Side-chain swaps in a minibinder against nicotinamide-nucleotide amidase

The target was nicotinamide-nucleotide amidase from Sphingobacterium, and the binder was a 65-residue minibinder. Every structure and outcome here reflects a computed picture of the interface, and none was measured in a lab.

Target sequence: MMEYIDTTTLDKVGQFLKDNQLKVFIGESMTGGFLGSVLSMQTDSGSYFLGGVTSYATSVKKSLLQVDDHSISYFTPESSEVTFEMLEGLKKLVEADVYVAITGMAFPDSSTEHQAEVGDIFIAICFSGIHMRKTLHCVDCDAAQIYITAVNHIIHELYRFTLDLDD

Starting design: MRRRYDRLIDIEVDEDGRETARIYRRGRLRRVARALGLGEFEDVETGEIFYLIDALLEVVDDDER

Modelled complex:
């Protein structure tokens, strides 16, 4: 289990984004601003990080990111499908080269129906027009471990794009 | 609304941490691959070993109708 943010890889991602003048815009749910905080703490993050939206509540996903009511009731809020709709909503708000959206389940919630289990993480990325989605499960994780795992997977996927696009 | 992206990678990570990637072009499934570690993926049908993003940068298959 990785217990720390992979700042070494994140620094490489940041340098690539800066050197290529690429802009990043993000949308969070479960992570509550944690991804944005991690990105903003990068040296020179102002050169590439535009900011983001924290659509923690389902009503905010609908009002800010135009996530469809049907998708939320059918797939429930923590799902690959809703996360991908969040990503598309980000594109309507801000012009950027890289978009990242994330949902996940850090705590049990018996007040409404959820298809996701605690530990489920759903990531969507659009990097220079190339789309990716990733689904994973953090086994026996507490909320902090889920947050760190989610952000490290995002860092890793962004880094993967930089390797293939660094001609 | 169903979306049809020109290039889509769909990655699932199992409980053992193993990645399976489904690579789509214009909404059509082109490859299913499993991670070998070190960033390499193996096409489950052909055994070809490749880096995931490189597969999306290939010339568009012209057998689409």
């Amino acid at each position: 289990m990785m217990e720390y943010i992979d700042t070494t890889t994140l620094d490489k991602v940041g340098q690539f984004l800066k050197d290529n003048q690429l802009k990043v815009f993000i949308g969070e749910s479960m992570t509550g601003g944690f991804l944005g905080s991690v990105l903003s703490m990068q040296t020179d993050s102002g050169s590439y990080f535009l900011g983001g939206v924290t659509s923690y509540a389902t009503s905010v996903k609908k009002s800010l990111l135009q996530v469809d009511d049907h998708s939320i009731s059918y797939f429930t809020p923590e799902s690959s499908e809703v996360t991908f709709e969040m990503l598309e909503g980000l594109k309507k708000l801000v012009e950027a080269d890289v978009y990242v959206a994330i949902t996940g389940m850090a705590f049990p919630d018996s007040s409404t129906e959820h298809q996701a289990e605690v530990g489920d993480i759903f990531i969507a990325i659009c990097f220079s027009g190339i789309h990716m989605r990733k689904t994973l499960h953090c086994v026996d994780c507490d909320a902090a471990q889920i947050y760190i795992t989610a952000v490290n997977h995002i860092i890793h996927e962004l880094y993967r794009f930089t390797l293939d696009l660094d001609d | 609304m169903r979306r049809r992206y020109d290039r889509l990678i769909d990655i699932e990570v199992d409980e053992d941490g193993r990645e399976t990637a489904r690579i789509y072009r214009r909404g059509r499934l082109r490859r299913v691959a499993r991670a070998l570690g070190l960033g390499e993926f193996e096409d489950v049908e052909t055994g070809e070993i490749f880096y995931l993003i490189d597969a999306l940068l290939e010339v568009v298959d012209d057998d689409e109708r």

The starting design laid its first strand alongside a target strand, with binder R7, I9, I11 and V13 forming backbone hydrogen bonds to target H131, R133 and T135. At one end, binder Y5 and L8 rested on target F84 and H131. Along the way, binder D10 formed a salt bridge with target R133, and binder E19 did so with target K134 and R160. The binder's helix met a target helix, placing binder I53 against target F161 and D164, and binder D54 near the like charge of D164.

1. The first variant, I11H, replaced a binder isoleucine that lay against target M132 and K134 and shared backbone hydrogen bonds with target R133 and T135. The swap was predicted to be very harmful relative to the starting design. No reliable pose emerged, so new contacts could not be assigned. Histidine is more polar than isoleucine and less inclined to form a strand, which may have disturbed both packing and pairing.

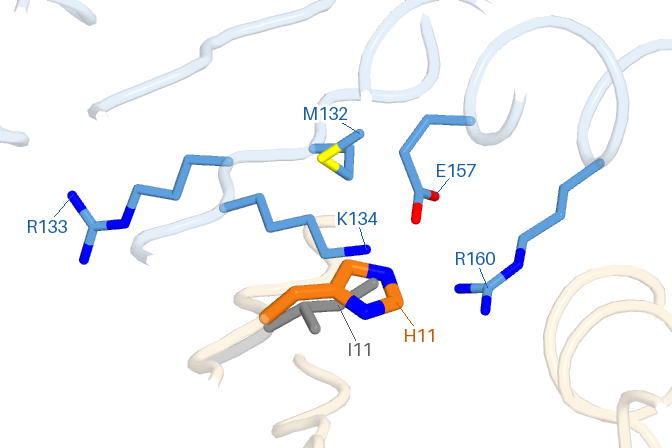
I11H near target M132, R133 and K134, with the old side chain in gray, the new one in orange and target residues in blue. Each close-up shows one of several predicted models, with close polar atoms joined by dashes; some don't hold up in repeat predictions, and the text doesn't count them.

2. In the binder's helix, L56R changed a leucine that only grazed target I130. It was computed to be strongly unfavorable, and the binder could not be placed with confidence. So slight a contact hardly explains the loss; the leucine may have supported the binder's own core, where a charge would be costly.

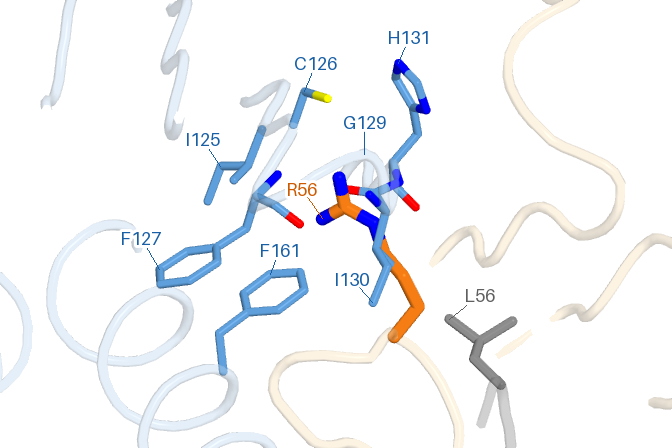
L56R, laid onto the earlier design's pose, near target F127, I130 and F161.

3. Binder Y5, in the opening loop, touched target F84, E88 and H131 and hydrogen-bonded to E88. The swap Y5T was predicted to be harmless but no improvement, and it was not kept. Threonine retained only the H131 contact, and binder R3 came away from target E88. The ring and its hydrogen bond thus appeared dispensable, at least with threonine in their place.

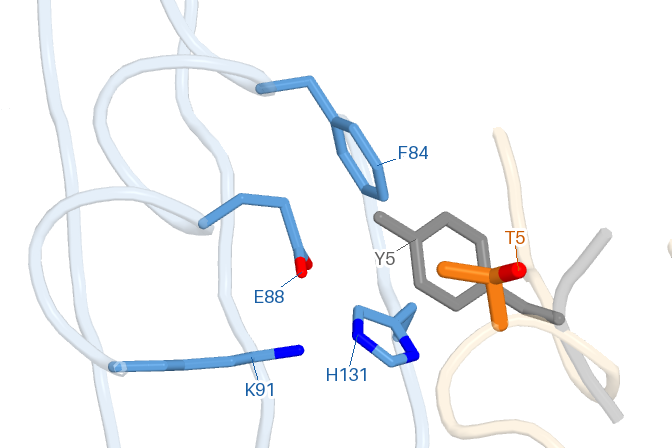
Y5T beside target F84, E88, K91 and H131.

4. Y51R put arginine in place of a binder loop tyrosine that had only a glancing contact with target D164. This swap was computed to be favorable, and the variant became the best design so far. R51 lay against target D164 and formed salt bridges with both D164 and D167. A long, positive side chain probably suited this acidic end of the target better than a neutral ring did.

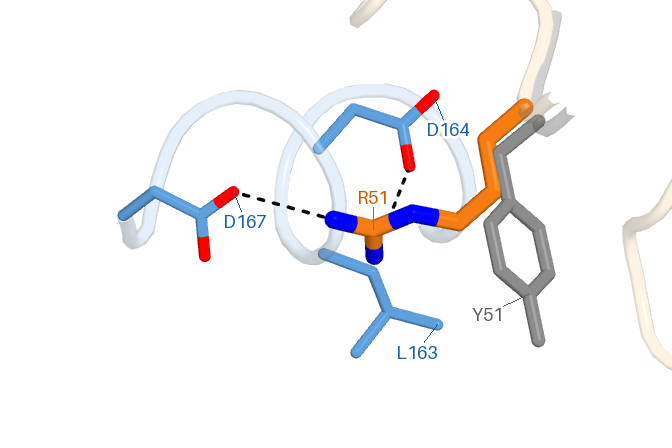
Y51R with target L163, D164 and D167.

5. With Y51R carried forward, E19Y replaced a glutamate in the binder's second strand that formed salt bridges with target K134 and R160 while sitting near the like-charged E157. The change was predicted to be harmful. Tyrosine hydrogen-bonded to target E157 and touched E157 and R160, but the pose moved: binder I11 now paired with the backbone of target H131, and binder Y5 lost its contact with target F84 and its bond to E88. The salt bridges may have helped hold the strands in register.

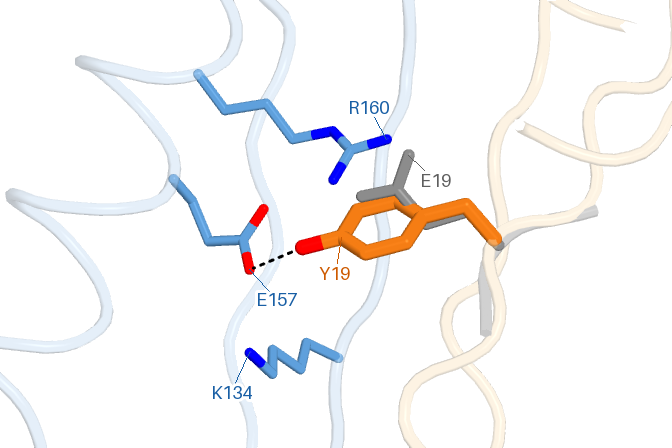
E19Y near target K134, E157 and R160, with the old binder laid onto the new pose.

6. Binder R7 leaned on target I130 and made a backbone hydrogen bond with target H131. Its swap to tyrosine, R7Y, was computed to be about neutral and was not adopted. Y7 merely brushed H131, and the contacts do not explain why that loss cost so little.

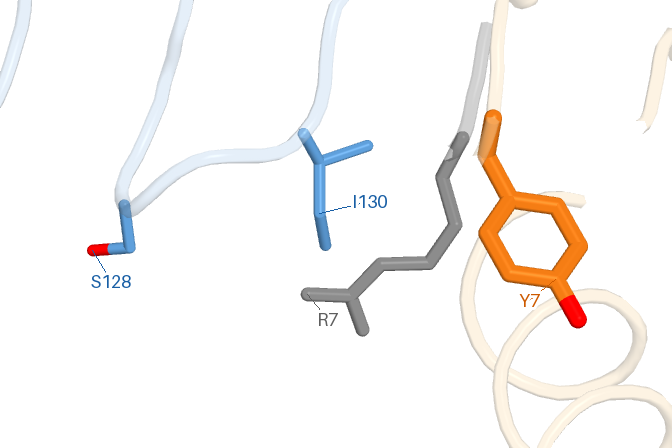
R7Y next to target S128 and I130.

7. E19M exchanged the binder glutamate that bridged target K134 and R160 for an uncharged, flexible side chain. Against the best design so far, it was computed to be highly unfavorable, and it yielded no dependable pose. Taken with E19Y, this suggested that a negative charge between those basic residues was worth more than relief from any repulsion by target E157.

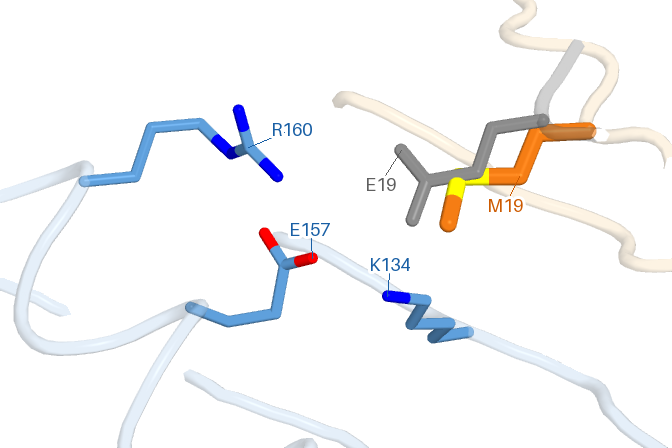
E19M among target K134, E157 and R160.

8. The swap E12D shortened an acidic side chain on the binder's first strand that scarcely reached target T135. It was predicted to be harmless, with no gain, so E12 stayed. Aspartate made the same faint contact, and a marginal position that kept its charge presumably had little to lose.

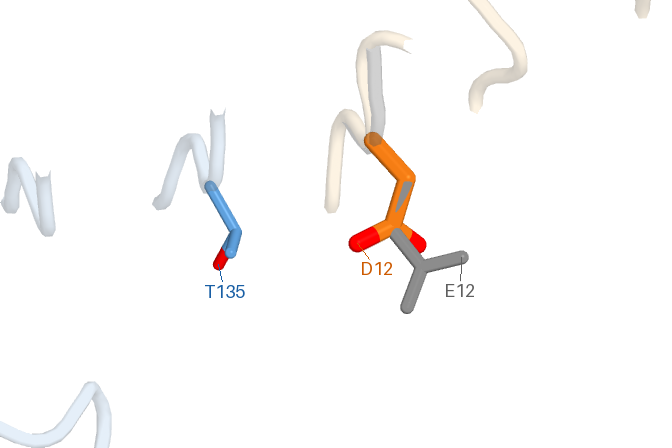
E12D beside target T135.

9. At the end of the paired strand, V13D replaced a binder valine that rested on target L136 and bonded to the backbone of target T135. The variant was predicted to be severely harmful, leaving the binder's placement uncertain. Aspartate is a poor strand former and a poor partner for leucine, and either property could have loosened this end.

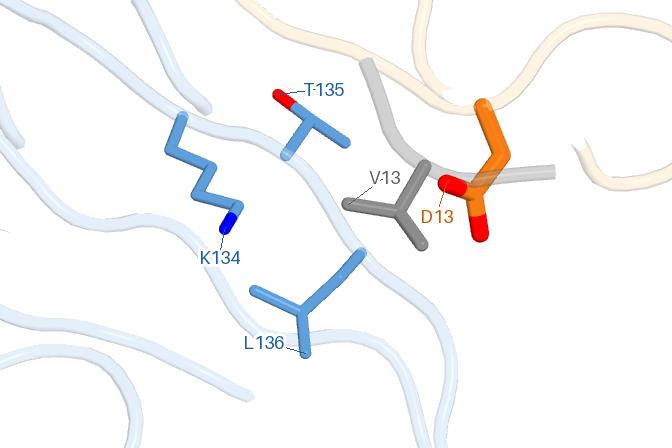
V13D with target K134, T135 and L136.

10. Y5G removed the binder side chain that touched target F84, E88 and H131. This was computed to be unfavorable. Glycine only skimmed target G129 and H131, while binder R3 left target E88 and binder L8 left target F84. New contacts from binder R4 to target I130 and from L8 to target R133 evidently did not compensate. Unlike threonine, glycine may have left the loop too flexible to keep L8 in place.

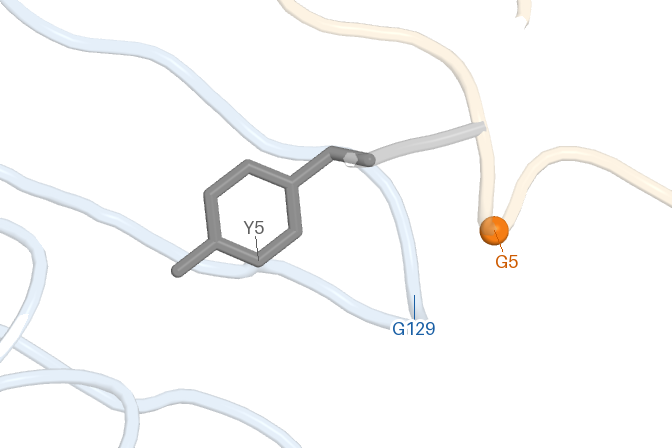
Y5G near target G129, with the old binder laid onto the new pose.

11. Binder L8 nestled against target F84, H131 and M132, and L8S made it small and polar. The swap was predicted to be harmful. Serine kept only H131, and binder Y5 also stopped packing against target F84 and E88. The leucine probably held together a small nonpolar cluster around F84 that serine was too short to complete.

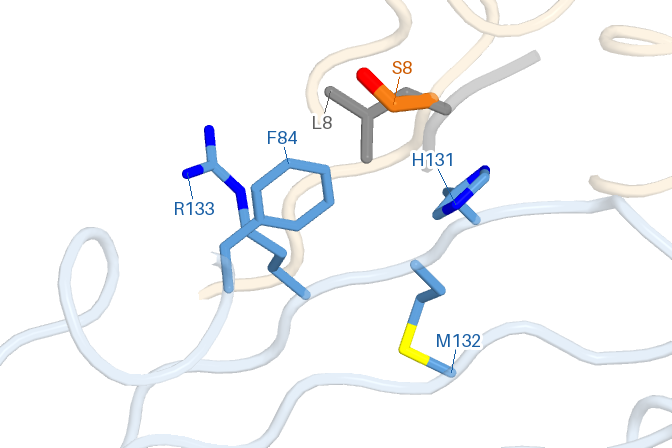
L8S against target F84, H131, M132 and R133.

12. D54R reversed the charge of a binder helix residue that sat close to the acidic target residues D164 and D167. It was predicted to be very helpful, and Y51R/D54R became the best design so far. R54 lay against target D164 and hydrogen-bonded to its backbone. In addition, the backbone of binder L52 gained a hydrogen bond to D164, and binder I53 reached target R160. Replacing repulsion with a complementary charge likely let the helix seat more closely, although R54 itself showed no salt bridge.

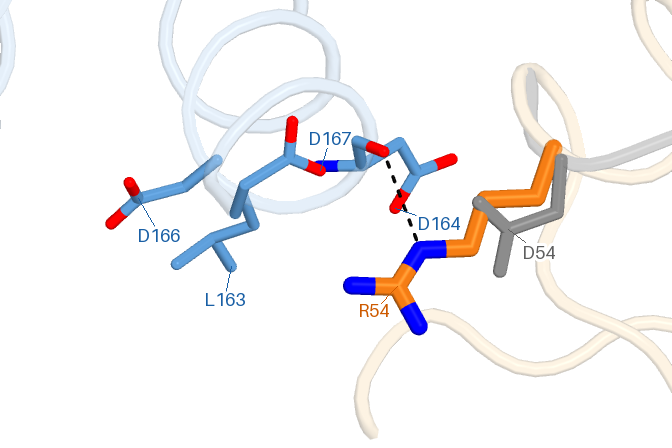
D54R with target L163, D164, D166 and D167.

13. On the Y51R/D54R design, R7V replaced the binder arginine whose backbone paired with target H131. The result was computed to be strongly unfavorable. Valine hardly met H131, and farther away the hydrogen bonds from binder L52 and R54 to target D164 disappeared. Tyrosine had given up the same local bond without penalty in an earlier design, so that loss alone does not explain the outcome. The short, branched valine may have altered how the whole binder sat.

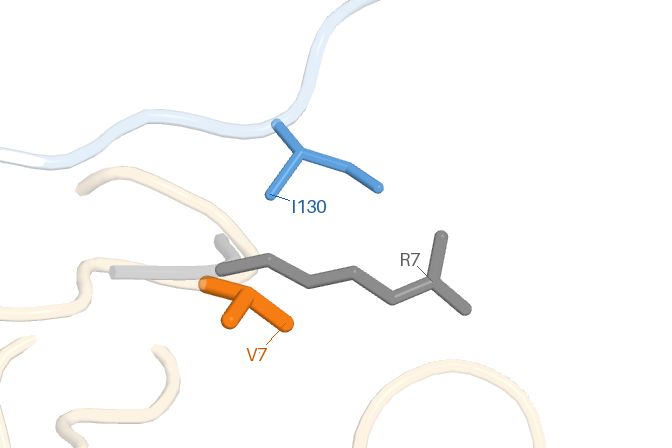
R7V next to target I130.

14. G47D added an acidic side chain in the binder's fifth strand, where glycine had made no lasting contact with the target. The swap was predicted to be very harmful, and no trustworthy pose was found. Interface contacts offer no explanation, but the binder's fold may have needed glycine's small size or backbone freedom.

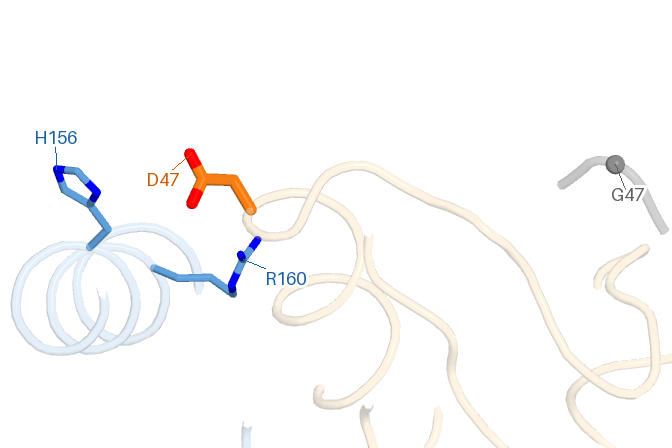
G47D, laid onto the earlier design's pose, near target H156 and R160.

15. At the start of the binder's helix, L52 lay against target R160 and hydrogen-bonded through its backbone to target D164. L52R was computed to be highly unfavorable, with no well-defined complex. An arginine here would probably have faced the positive R160, whereas those at binder positions 51 and 54 met acidic residues. The value of a charge seemed to depend on its immediate neighbors.

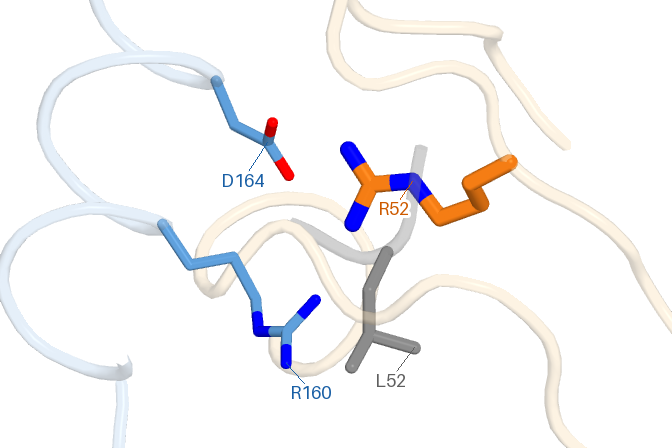
L52R, laid onto the earlier design's pose, beside target R160 and D164.

16. T46V traded a hydroxyl for a methyl group at a binder loop position that had no consistent contact with the target. This was predicted to be severely harmful, and the pose became unreliable. The contacts do not show why. Since the two side chains are nearly the same shape, the hydroxyl may have secured the loop through a hydrogen bond within the binder.

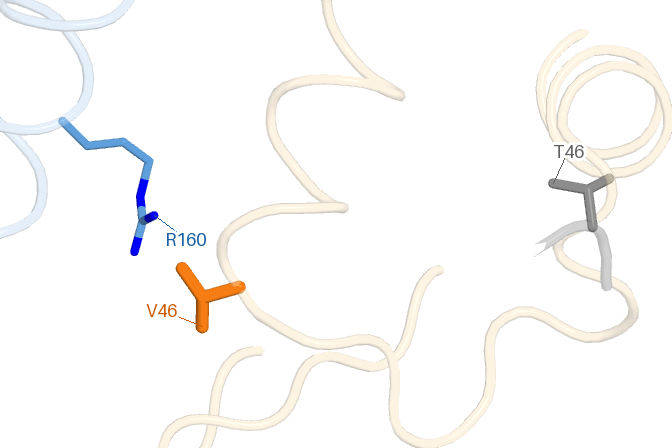
T46V, laid onto the earlier design's pose, with target R160.

17. Y5N placed a small amide where the binder's tyrosine had touched target F84, E88 and H131 and hydrogen-bonded to E88. It was computed to be unfavorable. Asparagine kept only H131, as threonine had in the starting design, but this time binder L8 lost target F84. That loss also accompanied Y5G and was absent with Y5T, suggesting that position 5 mattered partly by supporting L8.

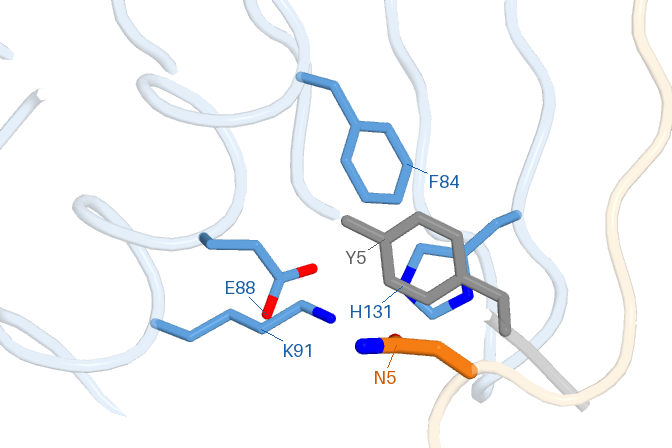
Y5N beside target F84, E88, K91 and H131.

The best design overall was Y51R/D54R. Together its swaps were computed to be strongly favorable relative to the start, and its interface was predicted with confidence.

Final design: MRRRYDRLIDIEVDEDGRETARIYRRGRLRRVARALGLGEFEDVETGEIFRLIRALLEVVDDDER

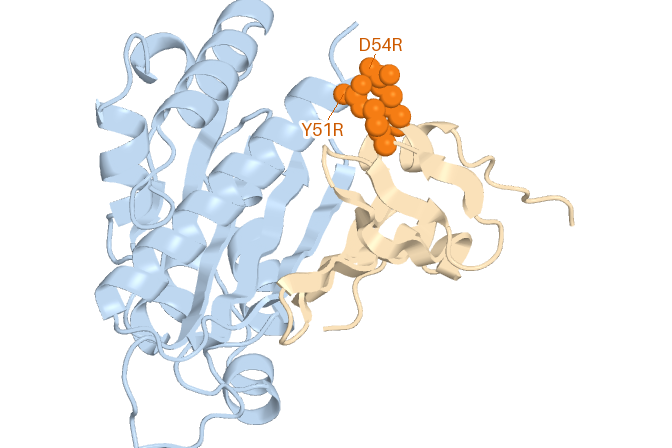
The whole final complex, with the target in pale blue, the binder in pale orange and the Y51R/D54R side chains as orange spheres.

Against this target, the predictions favored a binder strand paired with target H131 through T135 and backed by nonpolar side chains: binder L8 on target F84, binder I11 on target M132 and K134, and binder V13 on target L136. A polar or charged swap at each was predicted to be harmful. Binder position 5 accepted tyrosine or threonine, but glycine and asparagine were disfavored. Position 7 accepted arginine or tyrosine, while valine fared badly in the design where it was tried, and position 12 took either acid.

The predictions also favored matching charge locally, with glutamate at binder position 19 facing target K134 and R160, and arginines at binder positions 51 and 54 near the acidic patch around target D164. Between those arginines, binder L52 and I53 supplied nonpolar packing against the target helix. The changes to avoid were removing the charge at binder position 19, putting arginine in place of binder L52 or L56, and disturbing binder T46 or G47, which may have supported the fold despite having no steady contact with the target.